# Mutating a minibinder against a phage head-tail adapter protein

The target was a phage head-tail adapter protein: MRYKLFYLETEVPTGQKDQLGNDIMKKVLSATAYAGRFTEWTAEDVNLYGRDLTSSTRKMLCNRITPKQAKDAVRVKIDGKYYQIKSVKDLGRWRLLILNGYRL

The starting design was a 92-residue minibinder: HENLEGYTEEERALIAARYEASEALSILHAFIDYMEDLPDPNVDLDELRRLRRQALRIRRRLRSASPRSAAYYRRQIRRLRRLRRRVMRVVN

Predicted starting complex, target first:
Amino acid sequence: MRYKLFYLETEVPTGQKDQLGNDIMKKVLSATAYAGRFTEWTAEDVNLYGRDLTSSTRKMLCNRITPKQAKDAVRVKIDGKYYQIKSVKDLGRWRLLILNGYRL
Amino acid sequence: HENLEGYTEEERALIAARYEASEALSILHAFIDYMEDLPDPNVDLDELRRLRRQALRIRRRLRSASPRSAAYYRRQIRRLRRLRRRVMRVVN
């Protein structure tokens, strides 16, 4: 099924700083699941991204996460498993997530 | 950003125009595929299909064996960027 619920893992500051004054970050999984729908890689996508990327990843459209959430995002959790967010394309109210290693 | 060393101005413009067509079509294919599966997509799906046809026509011309000027190819880039903005208005 191309429809999936996912939890979003983001990096957030802990409130503590390291010896150089930089924020110490932690990874936090969202309490809310978001709906995403996978779309097929097309010939146009192979031309844009190359065969290696398109054969090893899946792309998913989502309109339920904000640009700030996507900027801070590192992984999604789907059906108990984590998948690296390779990149995010910002399309207004839509985010196109490219996920490493996911299979339907 | 590609390595375009050794290409003429016309060839660079053609490569850029083809990239823009692929970008527009990639987005159009993704949204149309998404929206066609919905019972009430709340977007003008016919307009998206119309825009896809326009982008396909431009891509076909860019694949033609007939060489064109760099100005022609830059004009197609502008048309494709306007088309892409129209797509974003439809889906947003």

Every complex described here was modelled, so structures and binding outcomes alike are predictions, not measurements.

## The face of helix 1

With p.Glu23Met/p.Ile27Gln, the binder was predicted to bind less avidly than the starting design, which remained the template, the design on which further mutations were made. In helix 1, Glu23 had rested against target Leu48 and formed a salt bridge with target Lys89, while Ile27 grazed target Lys89 and Leu91. Methionine cannot keep that charge pairing, a plausible cost, but the variant could not be placed reliably on the target.

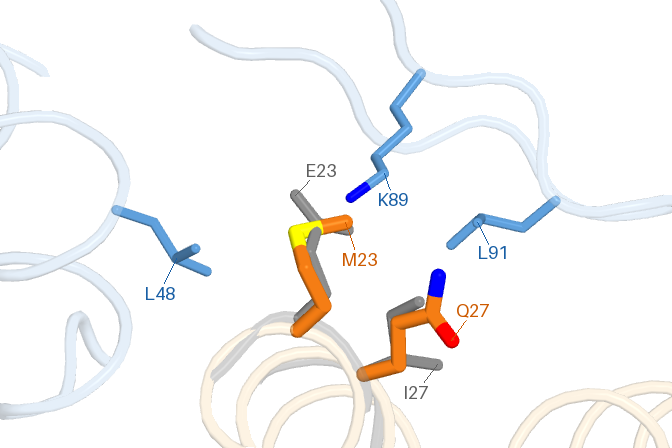
The p.Glu23Met/p.Ile27Gln mutations near target Leu48, Lys89 and Leu91, with old side chains gray, new ones orange and target residues blue. Only one of the repeated predictions is pictured each time, with dashes for its possible hydrogen bonds; the description keeps to bonds found in a majority of the models.

Predicted engagement of the target by the p.Phe31Trp variant waned. Binder Phe31 had nestled against a hydrophobic patch made of target Leu61, Leu91 and Trp94. The bulkier indole may have fitted that patch poorly, although the model was too uncertain to show its contacts.

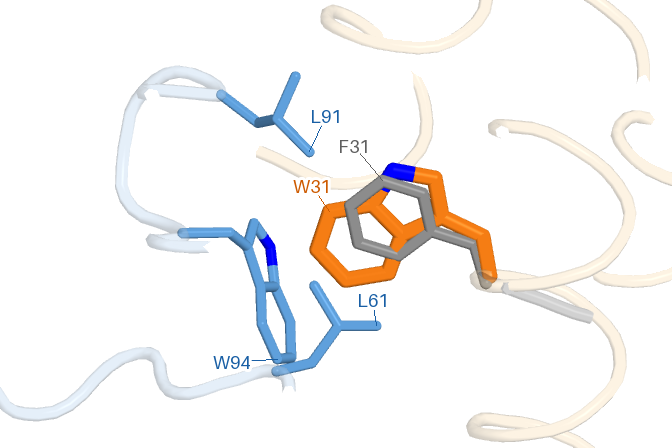
The p.Phe31Trp variant laid onto the template's pose, beside target Leu61, Leu91 and Trp94.

With p.Ser26Ala/p.Ala30Thr/p.Tyr34Phe/p.Asn92Gln in place, the modelled binder underperformed the template. Binder Ser26 had hydrogen-bonded to target Asp45, Ala30 had touched target Thr39, Tyr34 had covered target Arg37, Leu61 and Trp94, and Asn92 had bonded to the backbone of target Arg93. Alanine lacks the hydroxyl needed for the Asp45 bond, but no dependable complex emerged and no single mutation could be blamed.

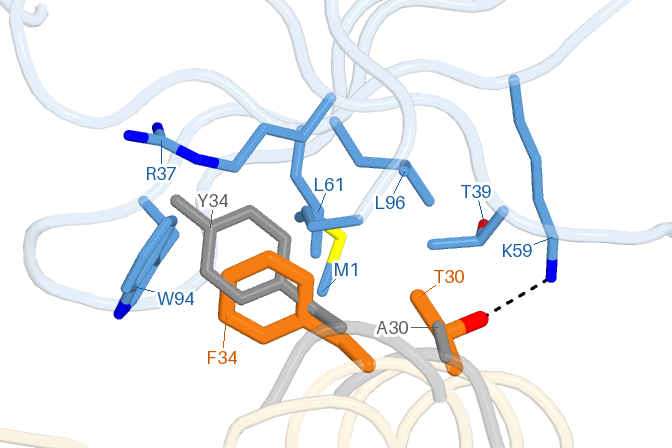
The p.Ala30Thr/p.Tyr34Phe mutations with target residues including Arg37, Thr39, Lys59, Leu61 and Trp94.

With p.Tyr19Met/p.Glu23Ile/p.His29Asn, the binder was expected to hold the target less avidly. Binder Tyr19 and Glu23 had both leaned on target Leu48, while His29 met target Thr42 and hydrogen-bonded to target Glu44. The variant's position was unresolved, but it shed aromatic surface and again gave up the carboxylate facing target Lys89, either of which could have mattered.

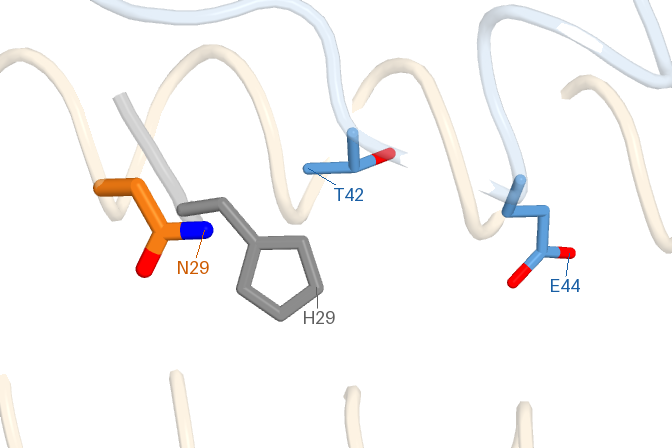
The p.His29Asn mutation beside target Thr42 and Glu44.

Computed engagement by the p.Ile27Leu/p.Phe31Met/p.Tyr34Arg/p.Val91Glu variant weakened. Binder Phe31, Tyr34 and, from helix 3, Val91 had all gathered around target Trp94. Removing rings and introducing charges probably suited this nonpolar cluster badly, especially with target Arg37 near the new arginine, though there was no trustworthy pose to confirm it.

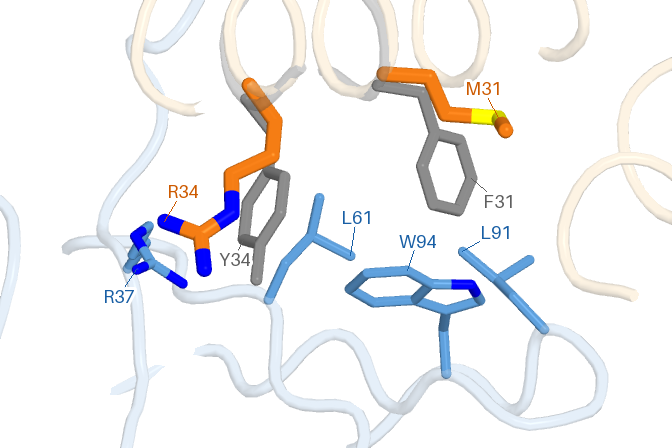
The p.Phe31Met/p.Tyr34Arg mutations, with the variant laid onto the template's pose, near target Arg37, Leu61, Leu91 and Trp94.

## Around target Leu61 and Trp94

With p.Asn92His in place, the binder roughly matched the template in the predictions, and the mutation was not kept. The binder's terminal asparagine had lain against target Gly92 and bonded to the backbone of target Arg93. Histidine only brushed Arg93, and binder Val91 lost its backbone hydrogen bond to that residue too, suggesting that these terminal bonds contributed little.

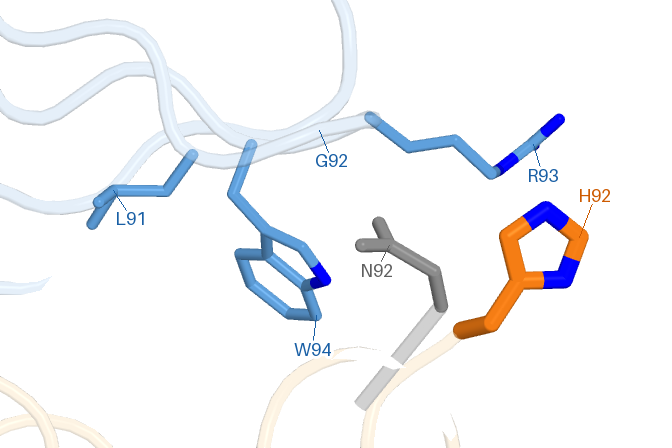
The p.Asn92His mutation beside target Leu91, Gly92, Arg93 and Trp94.

With p.Ala30Thr/p.Leu38Glu/p.Arg50Ser, the binder was predicted to bind more avidly, and this variant became the template. Binder Thr30 kept alanine's contact with target Thr39, reached target Leu61 and hydrogen-bonded to target Lys59. Threonine offers both a methyl and a hydroxyl, which suits such a mixed surface. In the loop after helix 1, Glu38 settled against target Arg37, which leucine had only skimmed, and binder Asp40 gained a salt bridge to target Arg93. Position 50, in helix 2, made no lasting contact before or after. Thr30 offered an attractive explanation, but this variant did not isolate it.

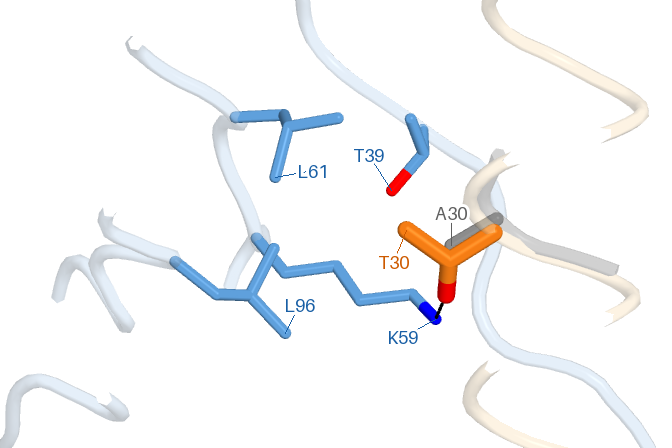
The p.Ala30Thr mutation among target Thr39, Lys59, Leu61 and Leu96.

Modelled engagement by the p.Met35Phe variant intensified, and the mutation was carried forward. Near the end of helix 1, both side chains lay against target Trp94, but a rigid, flat ring probably complemented the indole better than flexible methionine did. The gain came even though binder Thr30 lost touch with target Thr39 and binder Asp40 lost its new salt bridge.

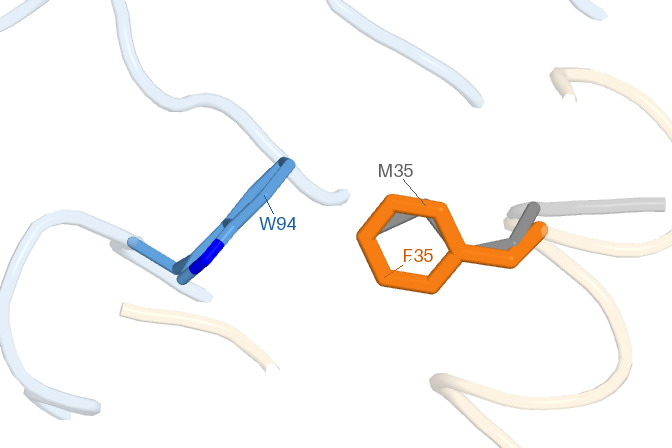
The p.Met35Phe mutation beside target Trp94.

## The flanks at target Glu44 and Arg37

With p.Ser22Leu/p.Leu25Met/p.Tyr34Phe in place, the binder was computed to underperform the template. Binder Leu22 kept serine's contacts with target Glu44 and Leu48 and added target Asn47, but forfeited a hydrogen bond to Glu44. Binder Met25 and Phe34 touched the same residues as their predecessors. The lost bond was not a sufficient explanation, since the effects of the three mutations could not be separated.

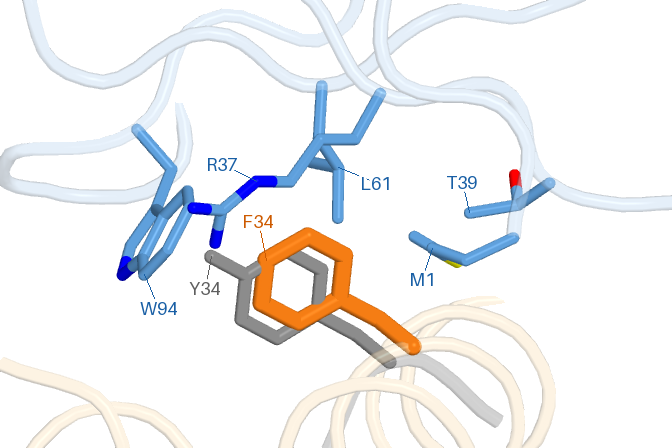
The p.Tyr34Phe mutation with target Met1, Arg37, Thr39, Leu61 and Trp94.

With p.Ala24Leu, the binder was expected to bind much as before, and the template stayed unchanged. Neither side chain at this helix 1 position made a persistent contact with the target. Binder Arg84 no longer sat close to the like charge of target Lys89, but that brought no evident benefit.

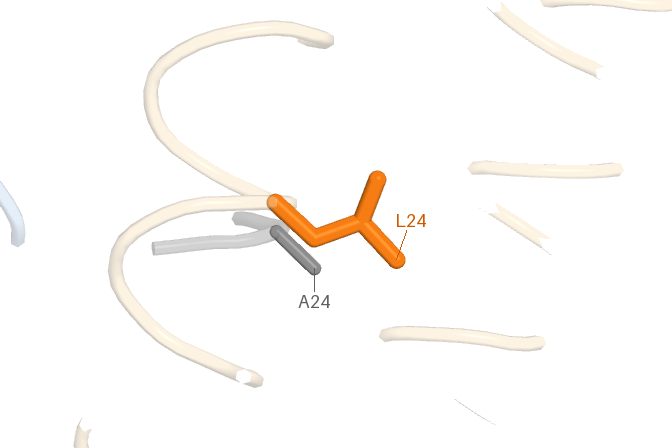
The p.Ala24Leu mutation, with no target residue near enough to draw.

Predicted engagement by the p.Ser22Glu/p.Leu25Asn/p.Asn92Asp variant declined. Binder Glu22 hydrogen-bonded to target Asn47, but put a negative charge beside target Glu44, serine's former partner. Binder Asn25 still met Glu44, whereas Asp92 lost the bond to the backbone of target Arg93. Repulsion between the glutamates may have helped outweigh the contacts regained by binder Glu23 with target Leu48 and by Thr30 with target Thr39.

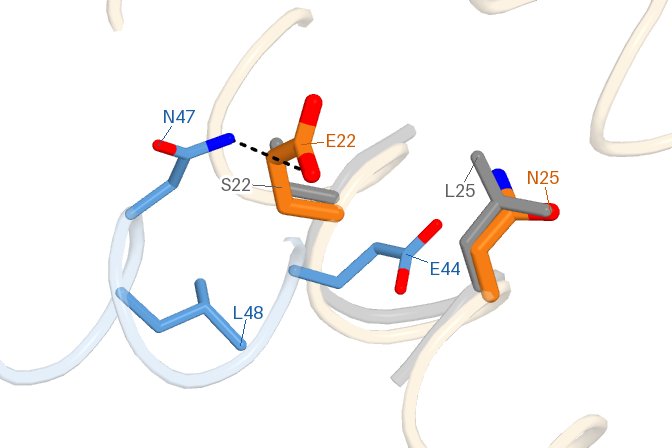
The p.Ser22Glu/p.Leu25Asn mutations near target Glu44, Asn47 and Leu48.

With p.Glu38Asp in place, the modelled binder fell short of the template. In the template, the loop glutamate made only glancing contact with target Tyr3 and Arg37. The shorter aspartate formed a salt bridge with Arg37, and binder Thr30 recovered target Thr39. These apparently favorable contacts did not explain the result.

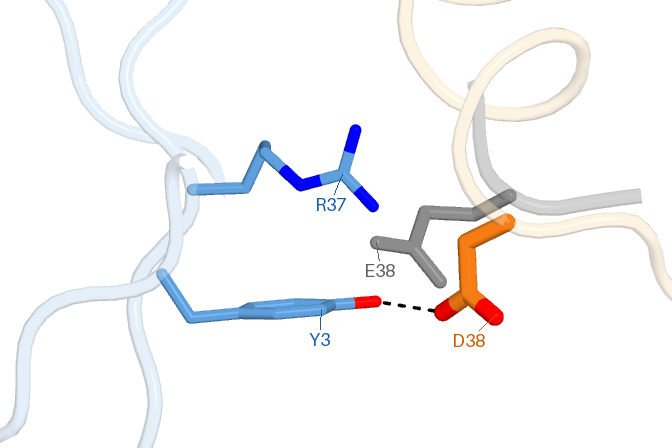
The p.Glu38Asp mutation beside target Tyr3 and Arg37.

With p.Ser22Leu/p.His29Phe/p.Tyr34Phe, the binder was predicted to bind about as avidly as the template, which was retained. Binder Leu22 again exchanged the hydrogen bond to target Glu44 for contact with target Asn47. Binder Phe29 lay against Glu44 where histidine had met target Thr42, and Phe34 extended to target Thr39. Elsewhere, binder Thr30 also reached Thr39 and Asn92 gained a backbone bond to target Arg93, while binder Asp37 left target Arg37. Gains and losses may have cancelled.

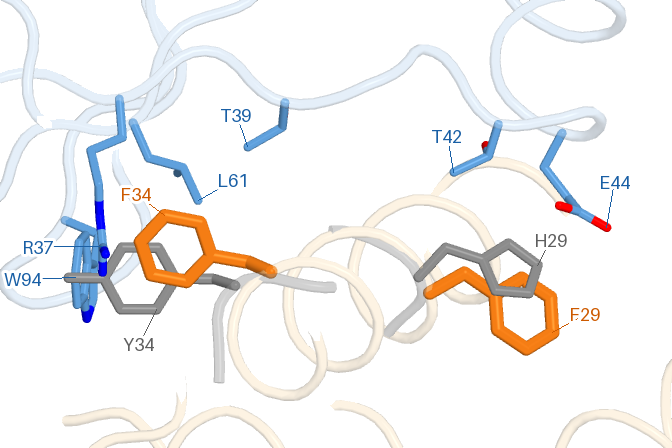
The p.His29Phe/p.Tyr34Phe mutations with target Arg37, Thr39, Thr42, Glu44, Leu61 and Trp94.

## From target Tyr49 across the strands

Computed engagement by the p.Ser22Leu/p.Ala24Leu/p.Ser26Leu/p.Leu56Arg variant strengthened, and all four mutations entered the template. Where binder Ser26 had hydrogen-bonded to target Asp45, leucine reached target Trp41, Tyr49, Lys59 and Lys89. Aromatic rings and the hydrocarbon stems of lysines make suitable neighbors for a nonpolar side chain. Binder Leu22 rested on target Leu48 and made a backbone hydrogen bond to Tyr49, while Leu24 remained out of contact.

On helix 2, Arg56 formed a salt bridge with target Glu44 from a previously unengaged position, as binder Arg59 lost its own. Binder His29 gained a hydrogen bond to Glu44, Leu25 shifted from Glu44 to target Leu48, and Tyr19 let go of Leu48. Only Leu26 and Arg56 were previously untried, making them likely contributors, but the gain belonged to the combination.

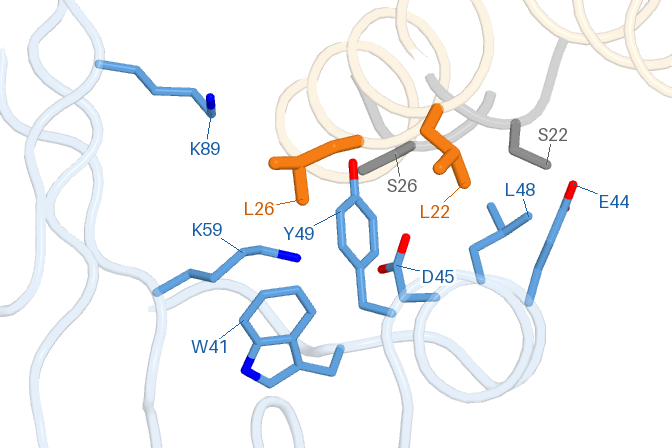
The p.Ser22Leu/p.Ser26Leu mutations among target Trp41, Glu44, Asp45, Leu48, Tyr49, Lys59 and Lys89.

With p.Phe35Ile in place, the binder was predicted to underperform the template by a wide margin. Binder Phe35 had lain against target Trp94, and the isoleucine variant found no convincing placement. Since phenylalanine had also beaten methionine here, hydrophobicity alone seemed insufficient, and the ring's broad face was probably what mattered.

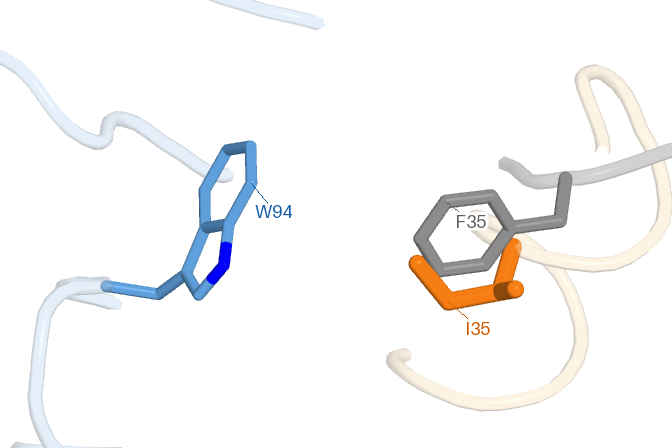
The p.Phe35Ile mutation beside target Trp94.

With p.Tyr34Phe/p.Asn42Gly, the binder was expected to bind more avidly, and both mutations were kept. Binder Phe34 retained tyrosine's contacts with target Arg37, Leu61 and Trp94, while loop position 42 stayed clear of the target. Binder Leu26 gained a backbone bond to target Tyr49, Phe31 reached target Leu96, and Arg59 met target Glu44. In exchange, binder Leu25, Leu26 and His29 parted from target Leu48, Lys59 and Thr42, respectively. Phe34 had already appeared in variants that did not improve, so the benefit may have depended on the changed template or on glycine's backbone freedom.

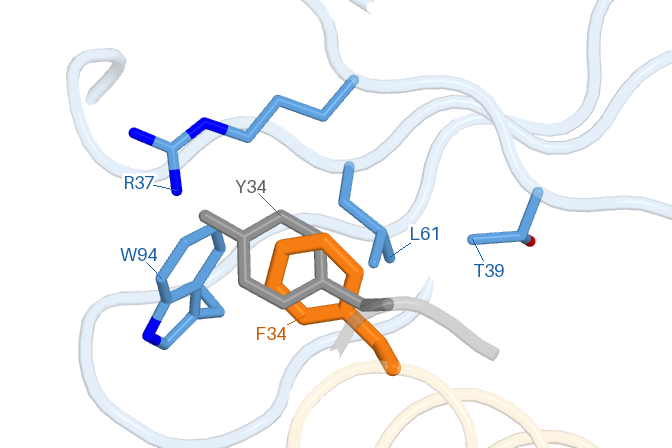
The p.Tyr34Phe mutation with target Arg37, Thr39, Leu61 and Trp94.

Modelled engagement by the p.Ile27Trp/p.Val91Asp variant fell sharply. Binder Ile27 had by then settled against target Lys89 and Leu91, while Val91 lightly touched target Leu91 and Arg93. Tryptophan may have crowded the interface, and aspartate may have disfavored the end of helix 3, but the complex was too uncertain to tell.

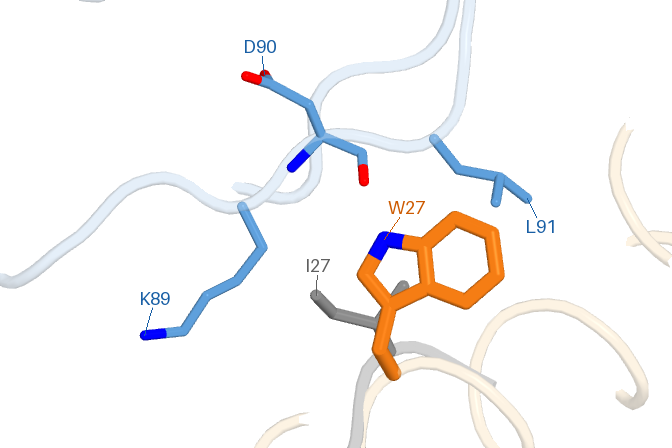
The p.Ile27Trp mutation, with the variant laid onto the template's pose, near target Lys89, Asp90 and Leu91.

With p.Leu22Ser/p.Glu38Gly/p.Gly42Tyr/p.Ser64Arg in place, the binder trailed far behind the template in the predictions. Binder Ser22 kept the backbone bond to target Tyr49 but lost leucine's contact with target Leu48, and Gly38 lost glutamate's hydrogen bond to the backbone of target Met1. Binder loop positions 42 and 64 stayed unengaged. Although binder Glu23 gained bonds to Tyr49, Leu26 lost its own, Ile27 left target Lys89, and Thr30 no longer bonded to target Lys59. The disturbance seemed to spread along helix 1, with no one mutation identifiable as the cause.

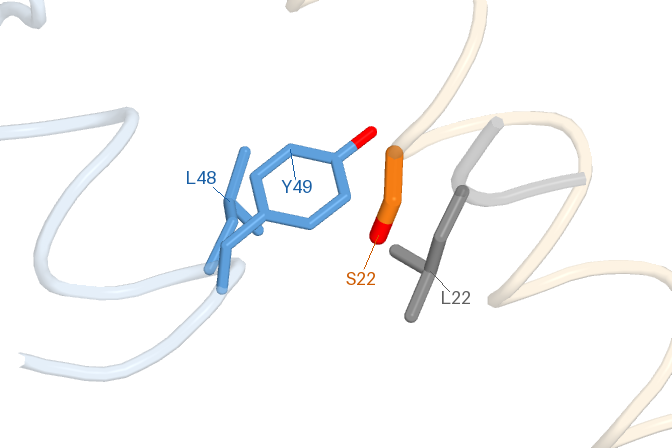
The p.Leu22Ser mutation beside target Leu48 and Tyr49.

With p.Thr30Ala, the binder was predicted to bind far less avidly. Binder Thr30 had hydrogen-bonded to target Lys59 and fitted against both that lysine and target Leu96, and with alanine the model gave no reliable binding arrangement. This lone reversion isolated threonine's importance in this template, though it could not distinguish the hydroxyl's contribution from the methyl's.

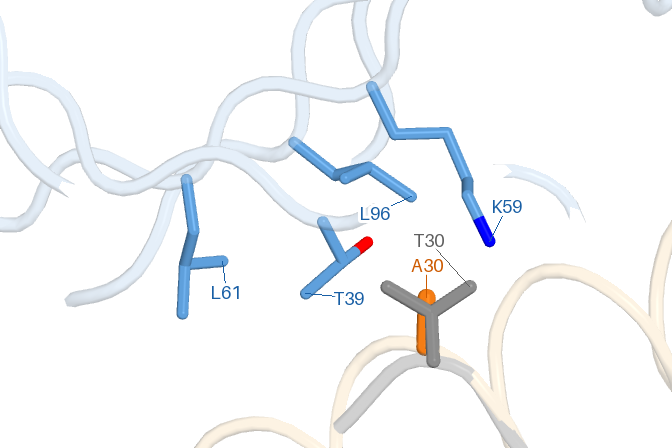
The p.Thr30Ala mutation among target Thr39, Lys59, Leu61 and Leu96.

## The interface as a whole

The best design carried p.Ser22Leu/p.Ala24Leu/p.Ser26Leu/p.Ala30Thr/p.Tyr34Phe/p.Met35Phe/p.Leu38Glu/p.Asn42Gly/p.Arg50Ser/p.Leu56Arg. It was predicted to be far better than the start, and its interface was modelled with confidence.

Its sequence was: HENLEGYTEEERALIAARYEALELLLILHTFIDFFEDEPDPGVDLDELRSLRRQARRIRRRLRSASPRSAAYYRRQIRRLRRLRRRVMRVVN

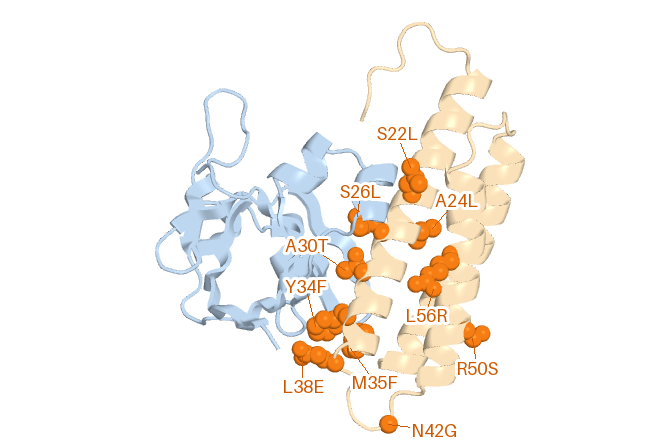
The whole final complex, with the target pale blue, the binder pale orange and side chains that differ from the start as orange spheres.

The predictions favored a largely nonpolar face on helix 1 with a few well-placed polar groups. Single mutations gave the clearest support to threonine at binder position 30, bonded to target Lys59, and to phenylalanines at 31 and 35 around target Trp94. Evidence from combinations favored leucines at 22 and 26 against target Leu48, Trp41 and Tyr49, isoleucine at 27 beside target Leu91, an aromatic ring at 34, and glutamate at 23 opposite target Lys89. At the margins, binder Glu38 met target Met1, Arg59 met target Glu44 and Leu48, and Arg84 and Met88 met target Leu91.

The predictions disfavored alanine at binder position 30, tryptophan at 31, isoleucine at 35 and aspartate at 38, despite its salt bridge. Less certainly, they argued against an acid at 22 beside target Glu44, a bulky ring at 27, and charged replacements around target Trp94.